The starting design is a nanobody modelled against a DUF5753 domain-containing protein from Sphaerisporangium. Every structure and every effect on binding described here is a computational prediction, not a measurement.

Target sequence, possibly a single domain: MSRLEKGLRTPQPDQAEILDQVFGLSDKEYFVGLYRRILSNPGGPIWWMDWLEEIEPRATVLRSWDPLLVPGLLQTEGYARYLLSREPRIGPEEVEERTRARLRRRSVLERGDPPLVLALFDEGVLRRRIGTDQEMREQLAFLLEAAERPNVTVQVVNPECVSGLLGTFMIAELPDREPDVVYADSPAQGLVSADPNVVYDVWIRYESIRAWAYPENVSLKMIKDVMDQWT

Starting binder: QVQLVESGGGLVQPGGSLRLSCAASGFIFSNSNFSWVRQAPGEGFEWVSSIKSNGMKLDGDSAKGRFTTSRDDAKNTLYLQMSNLQPEDTGVYYCATDRGSPGGPGRESWGQGTQVTVSS

This is the structural model for those sequences.
Amino acid sequence: MSRLEKGLRTPQPDQAEILDQVFGLSDKEYFVGLYRRILSNPGGPIWWMDWLEEIEPRATVLRSWDPLLVPGLLQTEGYARYLLSREPRIGPEEVEERTRARLRRRSVLERGDPPLVLALFDEGVLRRRIGTDQEMREQLAFLLEAAERPNVTVQVVNPECVSGLLGTFMIAELPDREPDVVYADSPAQGLVSADPNVVYDVWIRYESIRAWAYPENVSLKMIKDVMDQWT
Amino acid sequence: QVQLVESGGGLVQPGGSLRLSCAASGFIFSNSNFSWVRQAPGEGFEWVSSIKSNGMKLDGDSAKGRFTTSRDDAKNTLYLQMSNLQPEDTGVYYCATDRGSPGGPGRESWGQGTQVTVSS
Repeated sequence: MSRLEKGLRTPQPDQAEILDQVFGLSDKEYFVGLYRRILSNPGGPIWWMDWLEEIEPRATVLRSWDPLLVPGLLQTEGYARYLLSREPRIGPEEVEERTRARLRRRSVLERGDPPLVLALFDEGVLRRRIGTDQEMREQLAFLLEAAERPNVTVQVVNPECVSGLLGTFMIAELPDREPDVVYADSPAQGLVSADPNVVYDVWIRYESIRAWAYPENVSLKMIKDVMDQWT
Repeated sequence: QVQLVESGGGLVQPGGSLRLSCAASGFIFSNSNFSWVRQAPGEGFEWVSSIKSNGMKLDGDSAKGRFTTSRDDAKNTLYLQMSNLQPEDTGVYYCATDRGSPGGPGRESWGQGTQVTVSS
């Protein structure tokens, strides 16, 4: 175990197969799949750098772009539960566990030295029904409450920003000039990367999207107005 | 109190060059990321370029091959060197930072801008 974790540059393929066998995962090729992703990315995906356990808690700045949904860090319990209950192939017990895990992410905001959180999302997020009207109203009220914190900025992005429609991502800026780390969402498994080329491409897209964001005061008024429409 | 002051704008002929400066005070310059953003008359804002505290430079489509951003941490000054200017580059150019500072449209701090006019 320790040798496998320290041998990150070139993990052995038979070790991945052995791990799949030991955990009864051979027909899924779980560890074999991780091994292939390590080999196919020369800078290496940082799959053992867990975004939730190692990156998010250490960040000094967290930036998000969300084209379809409320940012995960800012989701209410009702909103998150509804989304997770619609995931295929998971049952009610797993829905509850994943809901709790998502809500635990907000503990990053309650640290003694919390990060700056800059959340950008498309205007359509406010009007996309997730759950009941009351659950949407409560979600939008929470966005307004969160934005009262000095470390949290919420901005709505003009829906004419077409370059943002391709997918959700996050950028973590780390202390002491450490390299930035990005998270890119996908329907399968999200990508966590500190590869300079990947980080550069995500930053380019982020800056292009941010130029379409309404000022914060306009964004908060829009959120308030749409919240009042959910009845 | 965070202050950002742009300068170096003016009237220039097509094909000409300008160097914009952004003098910053009231915060730790070397720890901050900076962006250049412009607004043409009657248009929305367009991101031009950025430079991060870790040295990474990012260029928007309008800046590629023509504009170069740089920073001088000793002088607390951000620069935008513009070359081969065209009439579509006309607008107000702002510098902005969003690290550790309230102010500006989304809590980032913006300067008042400097006018660039490209006209024959």

Numbering is sequential along each chain. The binder's framework Trp47 and CDR2 residues Lys52, Met56 and Leu58 cover a helical target surface formed by Tyr200, Trp203, Ile204 and Glu207. Binder Ser30 and Ser53 make backbone hydrogen bonds to target Arg177, while Asn33 and Ser35 bond to target Glu173 and Arg210, respectively. In CDR3, Asp98 pairs with target Arg63 and Arg210, and Arg107 engages target Glu216 and the backbone around Pro150. This design is the first reference, and each mutant is built on and compared with the current one.

The first mutant combines D98E and P105G. Asp98 holds the two target arginines, while Pro105 grazes target Pro215 and Glu216. The pair is predicted to be about neutral, and the reference stays. The longer Glu98 keeps both salt bridges, and Gly105 makes no lasting contact.

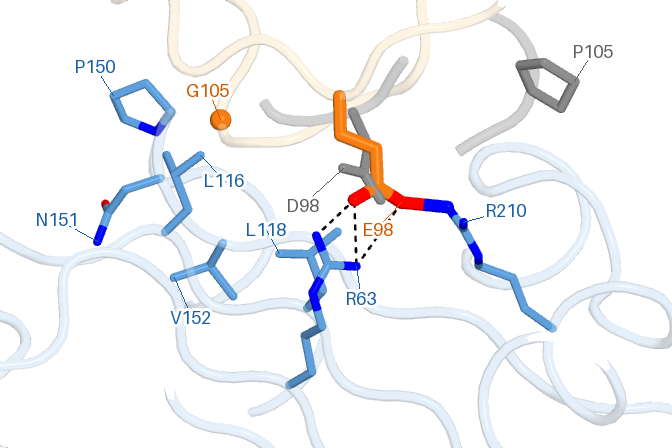
D98E and P105G near target Arg63, Pro150 and Arg210, with old side chains gray, new ones orange and target residues blue. Dashes in these pictures mark polar contacts in a single prediction; the discussion ignores those that don't recur across predictions.

Next come K52L, G100L and P105G. Lys52 lies against target Trp203, Gly100 has no steady partner, and Pro105 is peripheral. The mutant comes out ahead in the prediction and becomes the reference. Leu52 still meets Trp203 and Leu100 reaches target Leu116, although binder Ser53 loses its bond to Arg177. Added hydrophobic contact is a likely reason, but no single substitution can be credited.

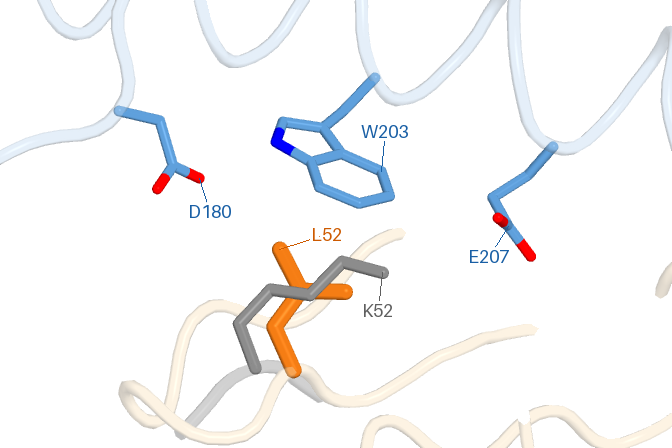
K52L beside target Asp180, Trp203 and Glu207.

L58F and L100Y put aromatic rings in place of two leucines, one resting on target Tyr200, Trp203 and Ile204, the other on Leu116. The mutant is predicted to be strongly deleterious and is dropped. The model cannot place it reliably, so there are no new contacts to read. One or both rings may be too bulky.

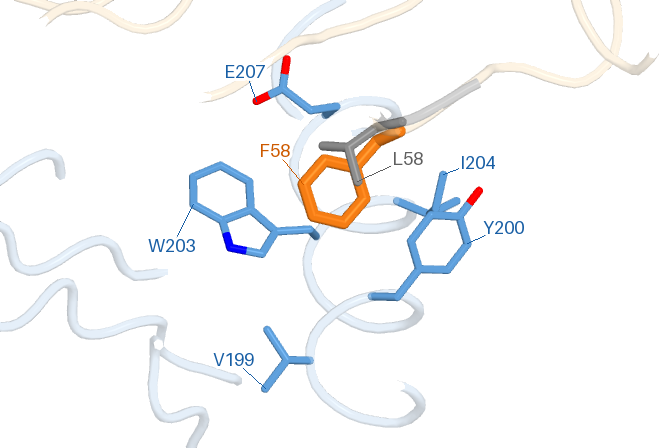
L58F, laid onto the reference pose, with target Tyr200, Trp203 and Ile204.

G104E and E108R alter charges in CDR3. Gly104 has no steady contact, while Glu108 bonds to the backbone of target Asn217 and sits near the likewise negative Glu216. The pair is predicted to stabilize the complex and is carried forward. The pose shifts: Arg108 forms a salt bridge with target Glu207 and lies against Arg210 despite their shared charge. Binder Glu104 brushes target Pro150, Arg107 gains a bond to that proline's backbone, and Ser35 loses its bond to Arg210. Trading an acid–acid repulsion for a salt bridge plausibly helps, though the substitutions are not tested separately.

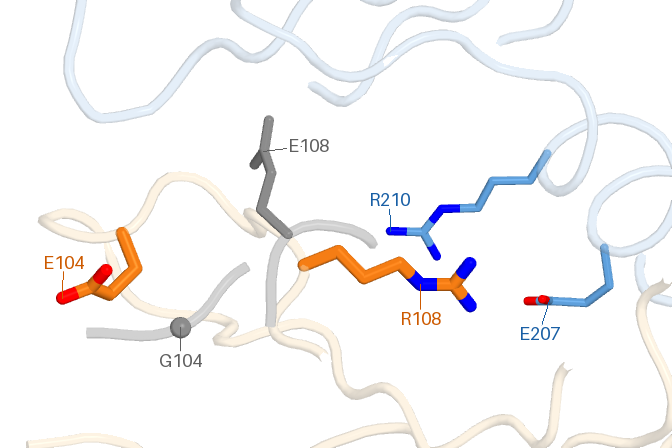
E108R and G104E with target Glu207 and Arg210, the old binder laid onto the new pose.

G103E and R108K change a glycine that skims target Pro150 and the arginine that meets Glu207 and Arg210. The mutant scores far below the reference and is set aside. Glu103 finds no partner, Lys108 loses the salt bridge and packing but stays near Arg210, and binder Arg107 lets go of Pro150. Lysine may suffer the repulsion without the compensation that arginine's broad guanidinium group offers, although Glu103 could also contribute.

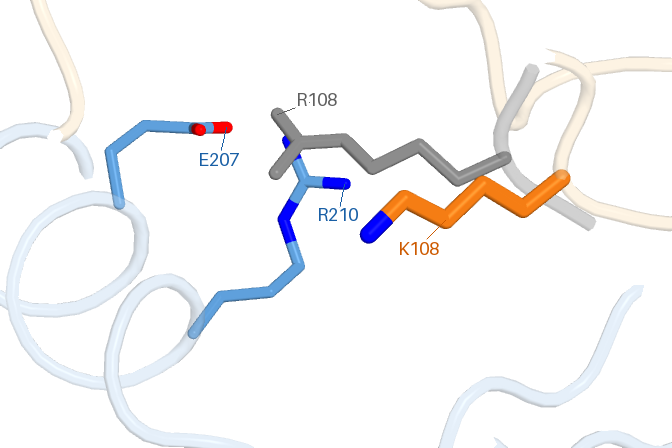
R108K beside target Glu207 and Arg210.

S53R alone replaces a serine that now has no steady target contact. It is predicted to be beneficial and joins the reference. Arg53 forms salt bridges with target Glu173 and Asp180, bonds to the backbone of Leu174 and Glu178, and restores the binder's backbone bond to Arg177. A long, positive side chain appears well matched to this acidic patch.

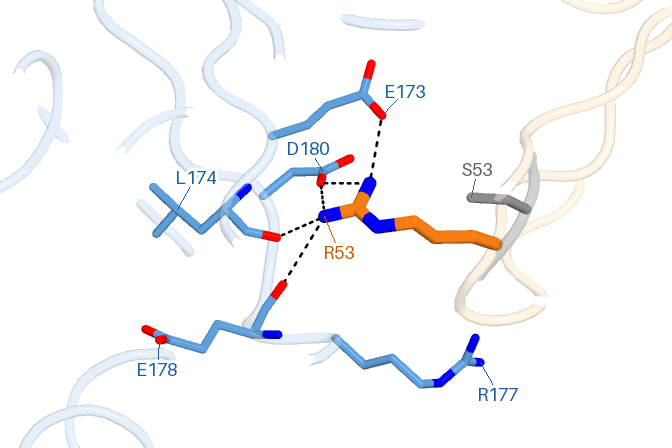
S53R among target Glu173, Leu174, Arg177, Glu178 and Asp180.

S30A and L58G change the serine whose backbone bonds to target Arg177 and the leucine on Tyr200, Trp203 and Ile204. By the model, this mutant is much less likely to bind, and it is not kept. Ala30 loses contact, Gly58 only grazes Tyr200 and Ile204, and neighbouring contacts rearrange, with binder Asn33 and Ser50 losing hydrogen bonds. Uncovering the hydrophobic patch is a probable cost, though S30A may share the blame.

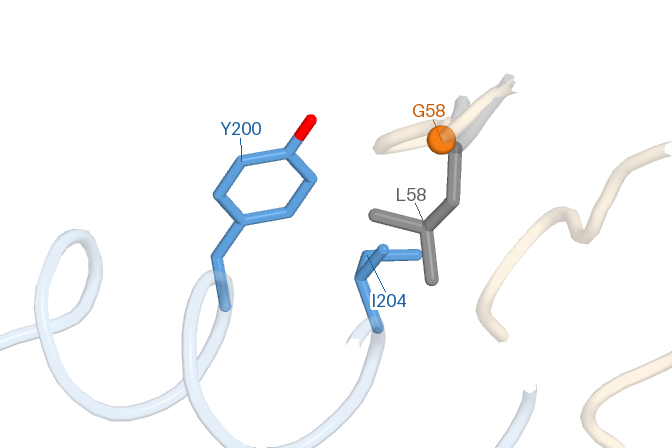
L58G with target Tyr200 and Ile204, the old binder laid onto the new pose.

R53N and P102G replace the arginine in the acidic patch and a proline lightly touching target Pro150 and Asn151. The mutant comes out behind in the prediction, so the reference stands. Asn53 keeps only the backbone bond to Arg177, and Gly102 has no partner. The lost salt bridges are the likeliest cause.

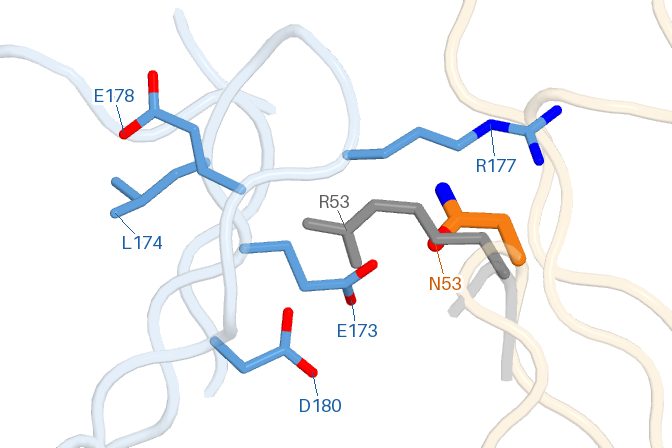
R53N near target Glu173, Arg177 and Asp180.

S35P and E104P introduce prolines where the binder only brushes the target, Ser35 at Glu207 and Arg210, and Glu104 at Pro150. The pair is predicted to destabilize the complex and is discarded. Pro35 keeps its faint contacts and Pro104 has none, which hardly explains the result. Proline's backbone constraints may be responsible.

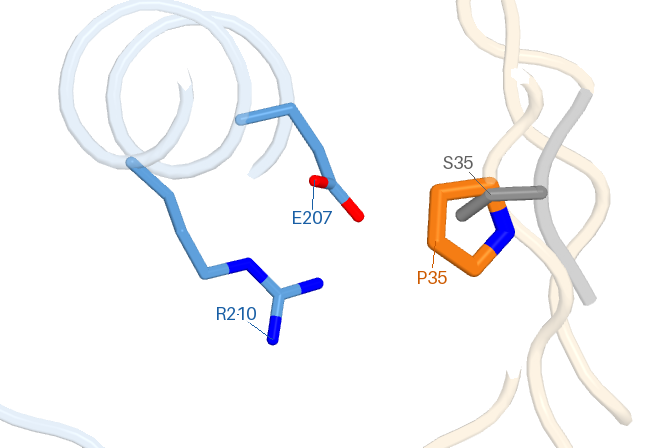
S35P beside target Glu207 and Arg210.

R53T changes only the arginine paired with target Glu173 and Asp180. The mutant scores below the reference, so Arg53 stays. Thr53 makes no lasting contact, supporting the inference that this site rewards reach and positive charge.

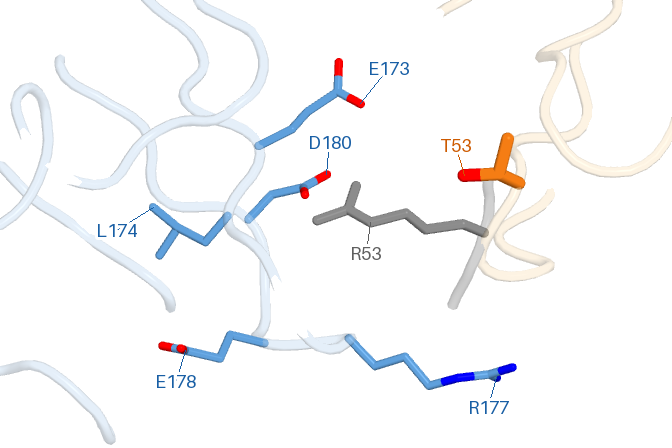
R53T near target Glu173, Arg177 and Asp180.

D98E returns alongside R107I. Asp98 bridges target Arg63 and Arg210, while Arg107 bonds to the Val152 backbone, rests on Thr153 and pairs with Glu216. The mutant falls far behind in the prediction and is dropped. Glu98 keeps both bridges, but Ile107 scarcely reaches Thr153, and binder Ser30, Ser50 and Arg53 lose hydrogen bonds. Since D98E was tolerated earlier, suspicion falls on isoleucine, which offers neither charge nor side-chain hydrogen bonds.

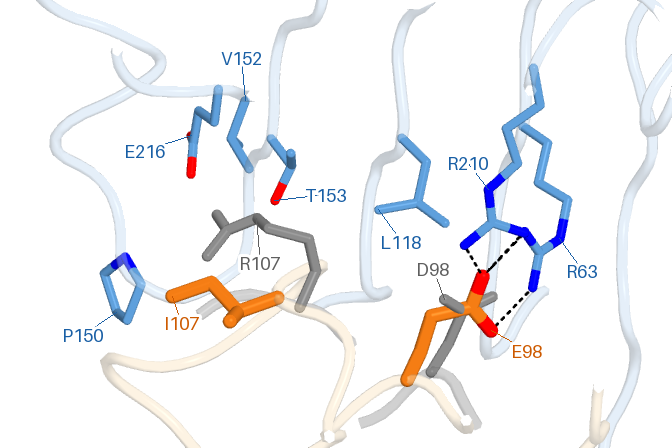
R107I and D98E with target Arg63, Val152, Thr153, Arg210 and Glu216.

S35V, R53S and E104Q alter the arginine at the acidic patch and the light contacts with target Glu207, Arg210 and Pro150. The combination is predicted to be strongly deleterious and is not adopted. Val35 and Gln104 remain marginal, Ser53 disengages, and binder Ser30, Asn33 and Arg107 lose hydrogen bonds, though Gly106 gains one. Removing Arg53 probably accounts for part of the loss.

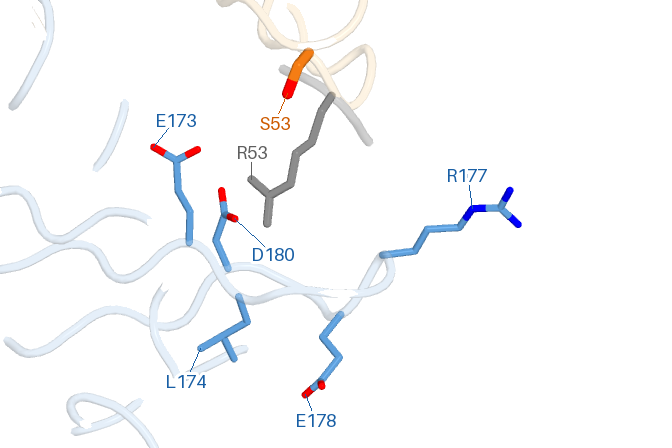
R53S near target Glu173, Arg177 and Asp180.

Another mutant pairs D98E with S101D. Asp98 again holds target Arg63 and Arg210, and Ser101 has no steady partner. By the model, this mutant is more likely to bind, and it becomes the reference. Glu98 preserves the bridges, and Asp101 makes no lasting contact. Binder Ser35 gains a bond to target Glu207, while Ser30 and Asn33 lose theirs and Arg53 packs less against Glu173. These contacts do not clearly explain the gain.

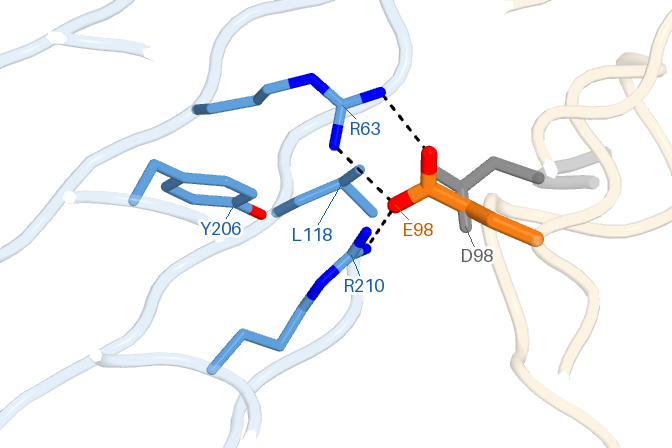
D98E among target Arg63, Leu118, Tyr206 and Arg210.

N33S, G103E and G106A follow. Asn33 grazes target Arg63 and Trp203, Gly103 has no steady contact, and Gly106 skims Leu116 and Leu118. The set is predicted to be roughly neutral, leaving the reference unchanged. Ser33 loses contact and Glu103 brushes target Pro150. Ala106 settles against target Leu118 and binder Met56 against Tyr200, but Gly105 and Arg107 lose hydrogen bonds, so gains and losses may cancel.

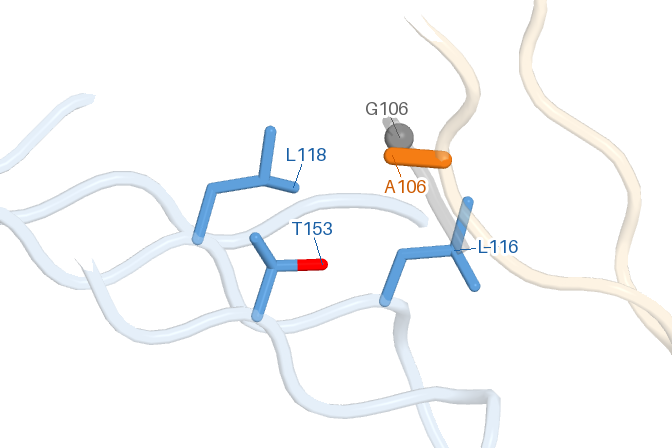
G106A beside target Leu116, Leu118 and Thr153.

The best design overall carries K52L, S53R, D98E, G100L, S101D, G104E, P105G and E108R. It scores far above the starting design, with a confidently predicted interface.

Final binder: QVQLVESGGGLVQPGGSLRLSCAASGFIFSNSNFSWVRQAPGEGFEWVSSILRNGMKLDGDSAKGRFTTSRDDAKNTLYLQMSNLQPEDTGVYYCATERLDPGEGGRRSWGQGTQVTVSS

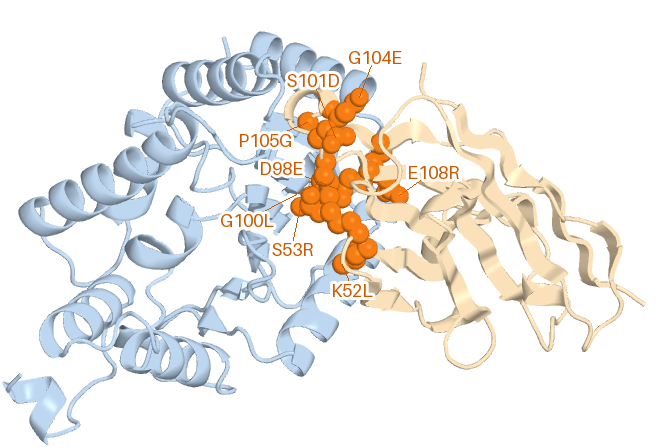
The whole final complex, target pale blue and binder pale orange, with side chains that differ from the start as orange spheres.

For this target, the predictions favor moderately sized hydrophobic side chains surrounded by matched charges. Binder Leu52 and Leu58, with framework Trp47, cover the target's Tyr200, Trp203 and Ile204, while Leu100 covers Leu116. Arginine is favored at binder position 53, facing target Glu173, and this is the preference best isolated by single substitutions. It also appears to suit position 107, for target Glu216 and the backbone around Pro150, and position 108, against Arg210. Either acidic residue at position 98 pairs with target Arg63 and Arg210, and binder Ser35 and Ser50 bond to Glu207.

The predictions disfavor short, neutral side chains at binder position 53. Combined mutants also argue, less directly, against glycine at 58, aromatic rings at 58 and 100 together, isoleucine at 107, lysine at 108, and prolines at 35 and 104 together.